# Nanobody variants against ribosomal RNA small subunit methyltransferase E

The starting design was a nanobody (VHH) modelled with all three CDR loops against a helix and the adjoining strands and loops of ribosomal RNA small subunit methyltransferase E from Bacillales. All structures and effects on binding were computed, not measured.

Target sequence: MQRYFVKPEQMTENDVVITGEDVKHISKVVRLEPGSHIECLNNQGRRTHCRIRSVDKESVAADILEDIESSPELPVYAAVAQALIKGDNLDLVVQKGTELGARSFLLFAAGRSVVKWDSSKVEKKLQRLRKIAKEAAEQSGRQYIPDISYYASTRDMMEEASTYEASLYLDEETAKSGEHHAAADIFSSRPASILALIGPEGGISRDEAQALDQSGCRPVSLGPRILRSESASLYFLSALSYHYEILR

Starting nanobody: AVQLQASGGGFVQPGGSLRLSCAASGFTRDINLVGWFRQAPGKEREFVSAIVLLKDTTYYADSVKGRFTISRDNSKNTVYLQMNSLRAEDTATYYCAARIPGGYFPIDYAYWGQGTQVTVSS

Predicted starting complex, target first:
């Protein structure tokens, strides 16, 4: 069954109107017709089973038959604070991170980021990444599309990160020391929200690490091997899913 | 549904104190922050203070640091703003608000309560 996210104002108690690029997907790619069944989600926790009433050039109208109560979401609000990295790898983090259950991506220009975003192009880059997240959320059956935000510095991102119940950053010195227990301890505390900060290819600077430590963000490792930036993000989400959904 | 109700406003002389209350109901587990904002007539609404739920980390606007204290009562789902050493410039309608993670701190709040008036005059 096809899934479509709509804006909250497009969904009422009894019906849904689908607009934009999804109209072409419905009418030309999947070739659905009046009477066809779809799922519609409002990105606010409502998931509905719908029947298409009409397919027009610029809109699709559907009637809501019932609400769907099951949720595929992680039992923790998990965020990835990802330092800017090469575009293909950033796309991978957003796409696969969405599949693995991330609720938010906080993108930031770290001190050692090689990749720099021109301030005039930030919104266009965010819109592209948000489309990747929407498509990944629809394909993987998510109830929410992850939020994506951009911060011009690690310090700016840390203001938002400080609102999370638990915050951690991946630290090479911790991995080298053999100290691997901090992440497991954090997961076992079962916070309502958790943020993992992932540095760029060149790592988190000494000044940045000091600021993170002072803010209460804890240095951790995810094992004895050094992971590439994009691998670390996905490993974090996988380990979190294992801890909360598989291990018990 | 998430609901917030601010109360405790009133009239007070300069140098006096008031305690505002924000009663909350319907919070989901992912609501992580409650904040206080204020708006004087003819001015923009401005941030006053916030508390991160479960961590009890607090934030204050520079204009109120040292005079105002935000706190919460875990047993009653209530957030307080203790306002000491009040000044005429603190006269405003005060609002409480709540949010989930995501968006930009401190300005992106999803749920707002009705306001309570604070008037500081001699």
């Amino acid at each position: 069954m096809q899934r479509y996210f709509v804006k909250p104002e497009q969904m009422t108690e009894n019906d849904v109107v689908i607009t934009g690029e999804d109209v072409k997907h419905i009418s030309k790619v999947v070739r659905l017709e009046p009477g066809s069944h779809i799922e519609c989600l409002n990105n606010q926790g409502r998931r509905t089973h719908c029947r298409i009433r009409s397919v027009d050039k610029e809109s699709v109208a559907a009637d809501i038959l019932e609400d769907i109560e099951s949720s595929p979401e992680l039992p923790v609000y998990a965020a990835v604070a990802q330092a800017l990295i090469k575009g293909d790898n950033l796309d991978l983090v957003v796409q696969k991170g969405t599949e693995l259950g991330a609720r938010s991506f906080l993108l930031f220009a770290a001190g050692r980021s090689v990749v720099k975003w021109d301030s005039s192009k930030v919104e266009k880059k965010l819109q592209r990444l948000r489309k990747i997240a929407k498509e990944a959320a629809e394909q993987s059956g998510r109830q929410y599309i992850p939020d994506i935000s951009y911060y011009a510095s690690t310090r700016d991102m840390m203001e938002e990160a400080s609102t999370y119940e638990a915050s951690l950053y991946l630290d090479e010195e911790t991995a080298k020391s053999g100290e691997h227990h901090a992440a497991a301890d954090i997961f076992s505390s079962r916070p309502a929200s958790i943020l993992a900060l992932i540095g760029p290819e060149g790592g988190i600077s000494r000044d940045e690490a000091q600021a993170l430590d002072q803010s209460g963000c804890r240095p951790v490792s995810l094992g004895p091997r050094i992971l590439r930036s994009e691998s670390a993000s996905l490993y974090f989400l996988s380990a979190l899913s294992y801890h909360y959904e598989i291990l018990r | 549904a998430v609901q917030l109700q601010a109360s405790g406003g009133g009239f007070v002389q300069p140098g006096g104190s008031l305690r505002l209350s924000c009663a909350a109901s319907g919070f989901t587990r992912d609501i992580n922050l409650v904040g206080w904002f204020r708006q004087a007539p003819g001015k923009e609404r401005e941030f006053v203070s916030a508390i991160v739920l479960l961590k009890d980390t607090t934030y204050y606007a520079d204009s109120v640091k040292g005079r105002f204290t935000i706190s919460r009562d875990n047993s009653k789902n209530t957030v307080y703003l203790q306002m000491n050493s009040l000044r005429a410039e603190d006269t405003a309608t005060y609002y409480c608000a709540a949010r989930i993670p995501g968006g930009y701190f401190p300005i992106d709040y999803a749920y707002w309560g009705q306001g309570t008036q604070v008037t500081v005059s001699s």

Numbering is sequential along each chain, without an antibody scheme. All three CDRs converged on target T163 in the helix. CDR1 also reached the target loops at P75 and R190, CDR2 lay along target S162 to E165, and CDR3 spanned the target's acidic E159 and E160 and its strands at Y77 and D147 to Y151.

## D30K + P101F

Binder D30 only grazed target Y77 and R103, whereas P101 rested against target Y77 and Y164 and hydrogen-bonded to Y77 through its backbone. The variant was strongly disfavored by the calculation and was dropped. No reliable complex emerged, perhaps because CDR3 needed the compact, rigid proline, although the charge reversal at position 30 could also have contributed.

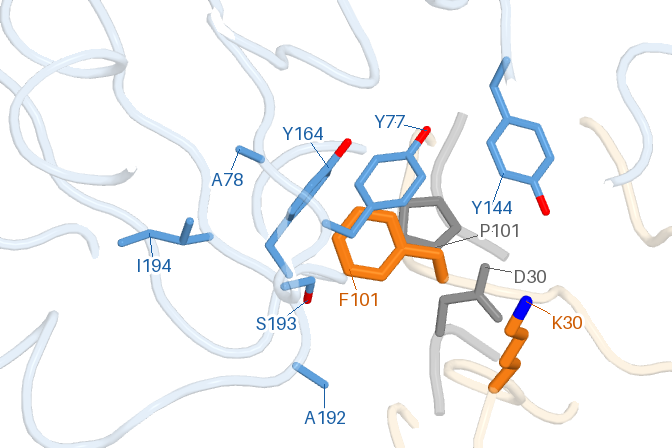
D30K + P101F laid onto the parent pose, with old side chains gray, new ones orange and target residues, including Y77 and Y164, blue. The close-ups each come from a single predicted structure, whose polar contacts are dashed; the text goes by what most predictions agree on, which may be fewer bonds.

## K55H + Y104M

Binder K55 hydrogen-bonded to the target backbone at S162 and Y164 and lay against E165; binder Y104 contacted target S149 and Y151 and bonded to the Y150 backbone. The pair was predicted to diminish binding sharply and was not kept. The nanobody could not be placed with confidence. Histidine lacks lysine's reach and methionine lacks tyrosine's ring and hydroxyl, so either loss may have mattered.

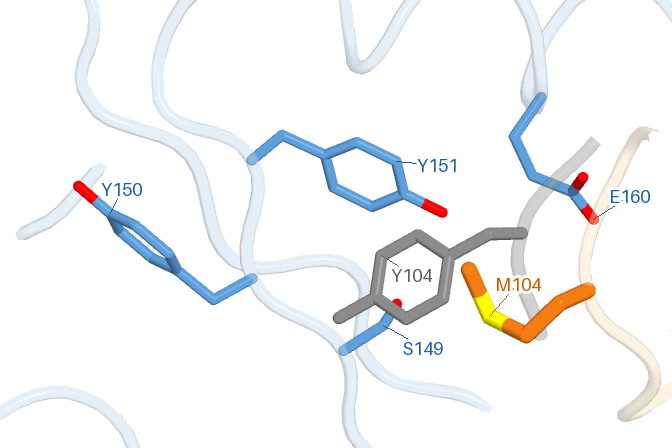
Y104M laid onto the parent pose, with target S149, Y150, Y151 and E160.

## L54N

In CDR2, L54 leaned against target E165. Asparagine was predicted to be beneficial, and L54N entered the parent sequence. The new side chain scarcely touched E165, so added contact did not explain the gain. A polar amide may simply have suited the surroundings of a carboxylate better than leucine did.

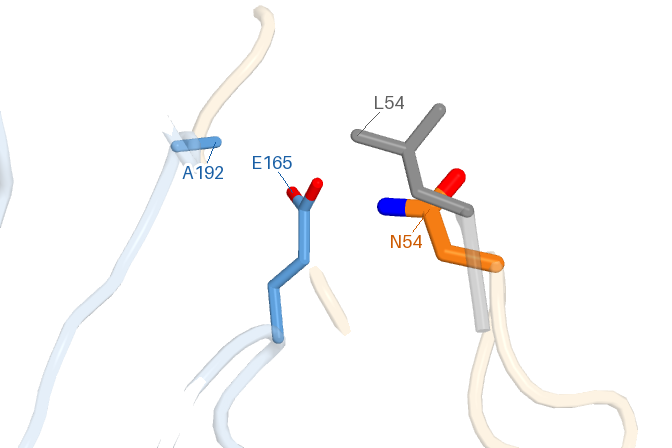
L54N with target E165 and A192.

## Y104H + P106R

Binder Y104 lay along target S149 to Y151, while P106 had no stable partner. The calculation strongly favored this variant, and both mutations were carried forward. R106 formed a salt bridge with target E159, and H104 retained packing against target Y151. Elsewhere, binder Y59 gained contact with target T163, and binder G102 lost a backbone hydrogen bond to target E160. The new charge pair was a plausible source of the gain, but this variant did not separate the mutations.

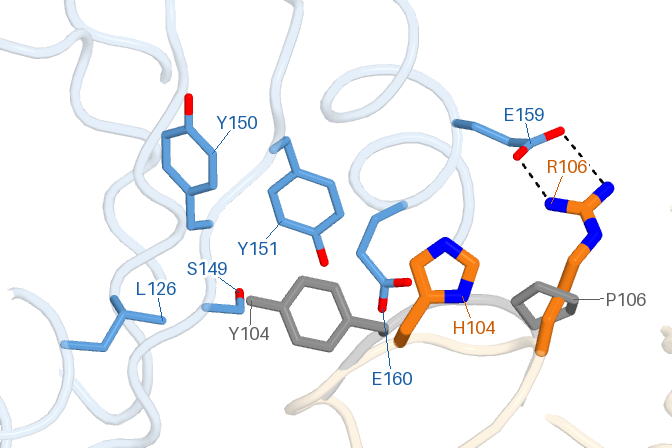
Y104H + P106R with target S149, Y151, E159 and E160.

## L33I + Y59H

Binder L33 and Y59 both touched target T163, and Y59 also hydrogen-bonded to target S162. The change was predicted to be neutral, leaving the parent sequence as it was. I33 preserved the packing, while H59 only brushed target E159 and S162. The tyrosine's contacts therefore seemed dispensable, unless isoleucine offset their loss.

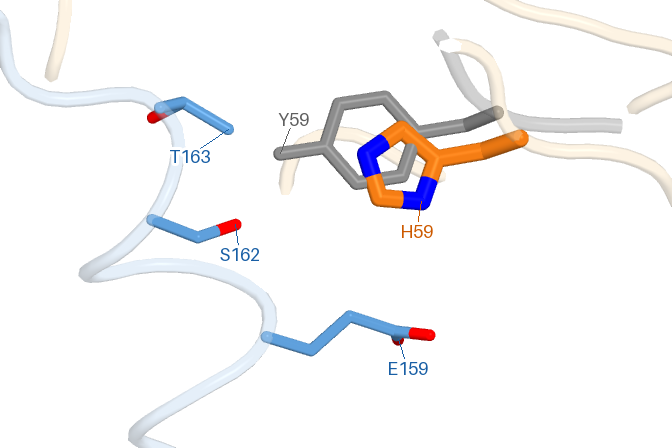
Y59H with target E159, S162 and T163.

## N32Y

In CDR1, N32 hydrogen-bonded to the backbone of target T163. Tyrosine was predicted to be deleterious and was not retained. Y32 packed against T163 and bonded to its side chain instead, which suggested that a bulky ring was a poor exchange for a small amide engaging the main chain.

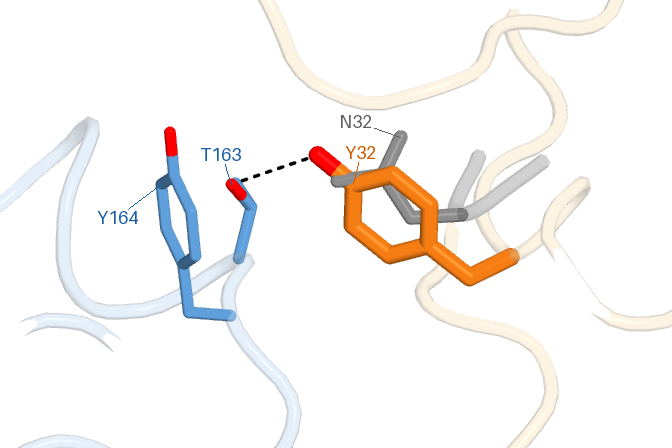
N32Y with target T163 and Y164.

## G103R + F105R

The backbone of binder G103 hydrogen-bonded to target D147 and Y151. Binder F105 covered target E159, E160 and T163, with a backbone bond to E160. The double mutation was strongly disfavored by the calculation and was discarded. No dependable pose was found. Despite the acidic residues nearby, arginine may have crowded the glycine site or failed to replace the flat aromatic surface.

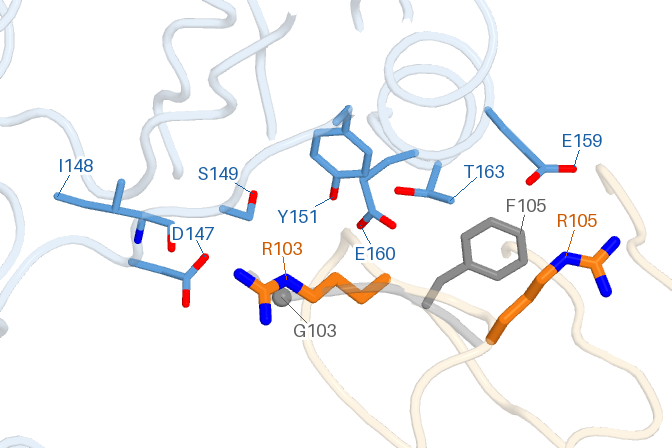
G103R + F105R laid onto the parent pose, with target D147, Y151, E159, E160 and T163.

## P101Y + G103N

Binder P101 sat against target Y77 and Y164, and G103 bonded to target D147 and Y151. A large loss of binding was predicted, so the parent sequence stood. Y101 kept the aromatic packing and bonded to target S193, but the backbone bonds at both positions disappeared, leaving N103 just grazing target E160. Binder R29 and K55 also lost contacts, although R99 gained a bond to target T163. The larger residues probably shifted CDR3 and disturbed the wider fit.

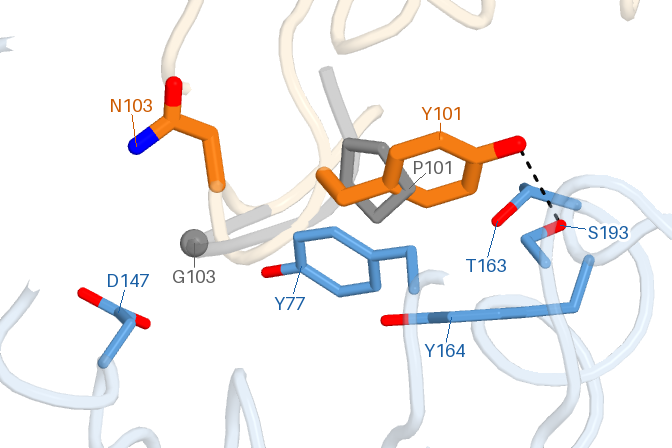
P101Y + G103N with target Y77, D147, Y164 and S193.

## N32S + P101R

Binder N32 engaged the backbone of target T163, and P101 met target Y77 and Y164. This variant was predicted to diminish binding and was set aside. R101 still touched both tyrosines and hydrogen-bonded to target T163 and S193, but lost the backbone bond to Y77. S32 found no lasting partner, binder R29 let go of target R190 and A192, and binder N54 lost a bond to target E165. The arginine's new bonds apparently did not repay these losses.

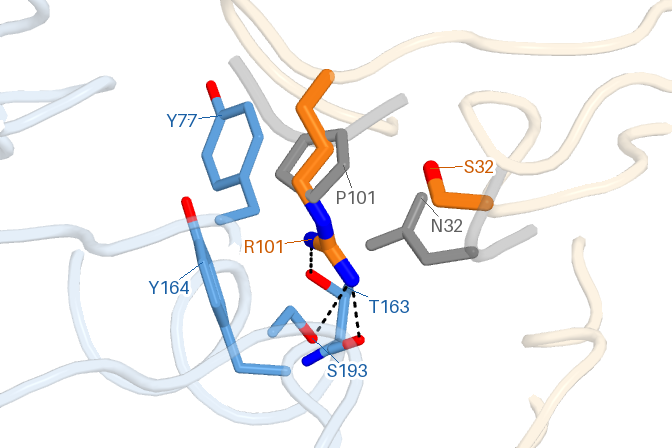
N32S + P101R with target Y77, T163, Y164 and S193.

## R106I

Binder R106 formed the salt bridge with target E159. The calculation disfavored isoleucine, and arginine stayed. I106 made no persistent contact with the target. Because this mutation came alone, it supported the inference that the charge pair had contributed to the gain from Y104H + P106R.

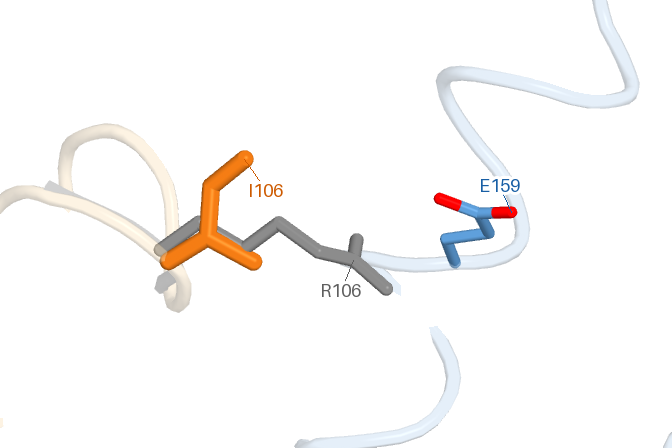
R106I with target E159.

## V34A

V34 in CDR1 had no consistent contact with the target. Alanine was predicted to be neutral and was not adopted. A34 likewise stayed clear of the target, suggesting that this side chain mattered little to the interface.

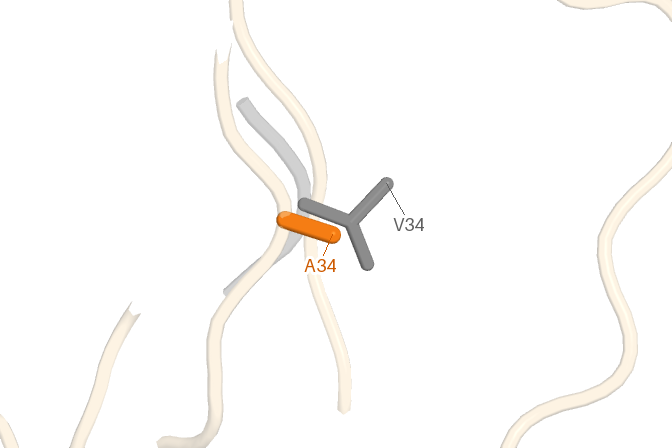
V34A, with no target residue close enough to be drawn.

## R29N + R99S

Binder R29 hydrogen-bonded to the backbone of target R190 and lay against A192, while binder R99 formed a salt bridge with target E160. Replacing both was predicted to be highly deleterious, and the arginines were kept. The variant had no well-defined pose. Short, neutral side chains probably could not span these gaps, though the share of each mutation was unresolved.

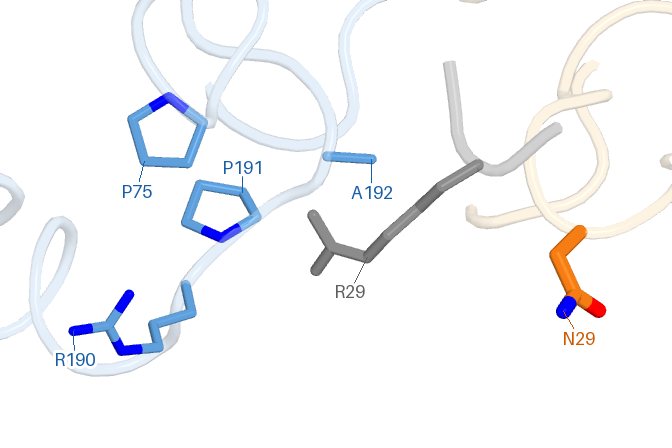
R29N laid onto the parent pose, with target P75, R190, P191 and A192.

## L33T + R99L

Binder L33 rested on target T163, and R99 paired with target E160. The calculation disfavored the variant by a wide margin, and it was dropped. Its placement on the target was uncertain. Leucine cannot form a salt bridge, which again pointed to R99, but reduced hydrophobic packing at position 33 may have added to the effect.

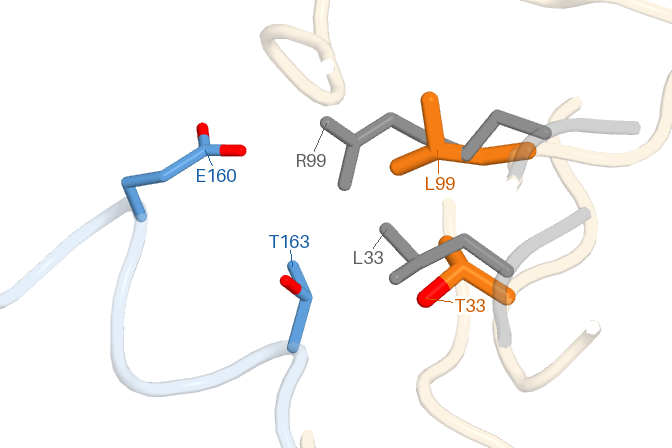
L33T + R99L with target E160 and T163.

## V52N + A110N

V52 in CDR2 packed against target T163, and A110 in CDR3 had no stable target contact. The pair was predicted to boost binding and joined the parent sequence. N52 hydrogen-bonded to the T163 backbone, N110 remained unengaged, and binder N54 lost a bond to target E165. The amide at position 52 was the likelier contributor, although neither mutation was tested alone.

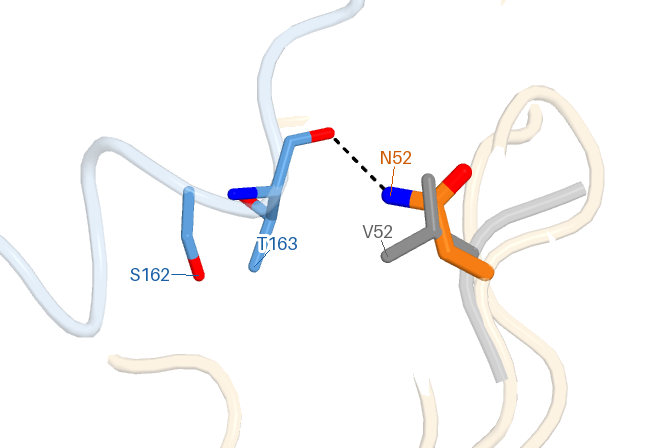
V52N with target S162 and T163.

## N32Y + R99Y

Binder N32 bonded to the main chain of target T163, and R99 countered the charge of target E160. The tyrosines were predicted to diminish binding greatly and were not carried forward. No trustworthy complex was obtained. N32Y alone had cost less in an earlier parent sequence, so losing the salt bridge probably deepened the penalty.

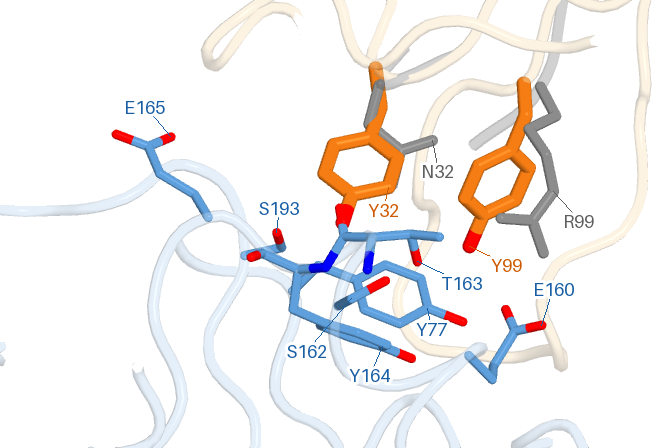
N32Y + R99Y laid onto the parent pose, with target Y77, E160, T163 and Y164.

## P101K + H104F

Binder P101 nestled against target Y77 and Y164, and H104 against target Y151. This combination was strongly disfavored by the calculation, and the parent sequence was unchanged. Without a reliable pose, contacts could not explain the result. Flexible lysine may have relaxed a loop shape held by proline, though an effect of H104F could not be excluded.

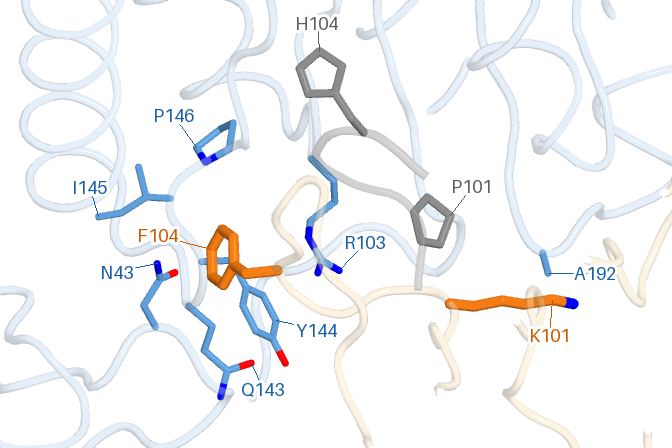
P101K + H104F laid onto the parent pose, with target R103, Y144, P146 and A192.

## G102A + G103K

Binder G102 lightly touched target Y77, S104, D147 and Y164, and binder G103 made backbone bonds to target D147 and Y151. The mutations were predicted to be severely deleterious, and both glycines were retained. The variant could not be positioned with any certainty. Added side chains may have obstructed the loop's close approach or prevented backbone angles that glycine allows.

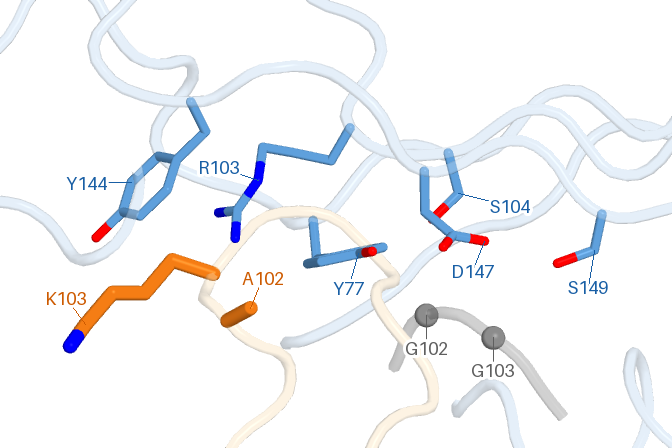
G102A + G103K laid onto the parent pose, with target Y77, S104, D147 and S149.

## The final design

The best design carried V52N + L54N + Y104H + P106R + A110N. The calculation strongly favored it over the start, and its interface was predicted with confidence.

Final nanobody: AVQLQASGGGFVQPGGSLRLSCAASGFTRDINLVGWFRQAPGKEREFVSAINLNKDTTYYADSVKGRFTISRDNSKNTVYLQMNSLRAEDTATYYCAARIPGGHFRIDYNYWGQGTQVTVSS

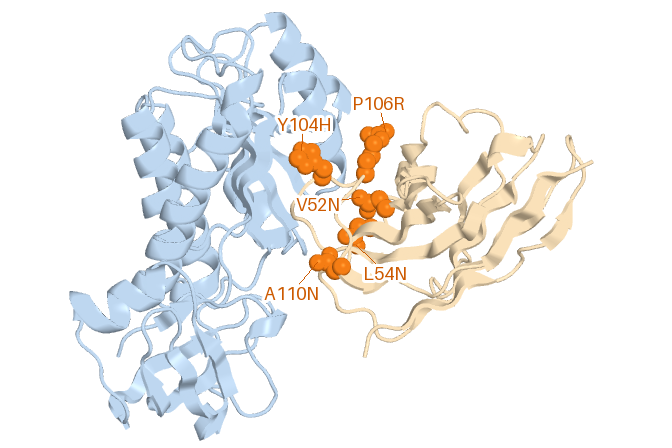
The final complex, with the target pale blue, the binder pale orange and side chains that differ from the start as orange spheres.

## What the predictions favored

At the target helix, the predictions favored positive charge placed to meet the glutamates: binder R99 opposite target E160 and binder R106 opposite target E159, with the binder's aromatic F105 lying across the helix. Of these positions, only 106 was tested alone.

Around target T163, they favored small amides at binder positions 32 and 52 that bonded to its backbone, together with aliphatic packing from position 33. Beside target E165, polar N54 was preferred to leucine, while the long K55 side chain reached the target main chain. Binder R29 similarly reached the target backbone at R190.

Against the target strands, the favored CDR3 kept compact P101, G102 and G103, followed by a polar ring at 104 against target Y151. L33I + Y59H and V34A were tolerated without predicted benefit.

The predictions argued against tyrosine at binder position 32, removing either CDR3 arginine, and enlarging positions 101 to 103, although the evidence for positions 99 and 101 to 103 came entirely from paired mutations. Extra side-chain contacts did not appear to compensate for lost backbone hydrogen bonds.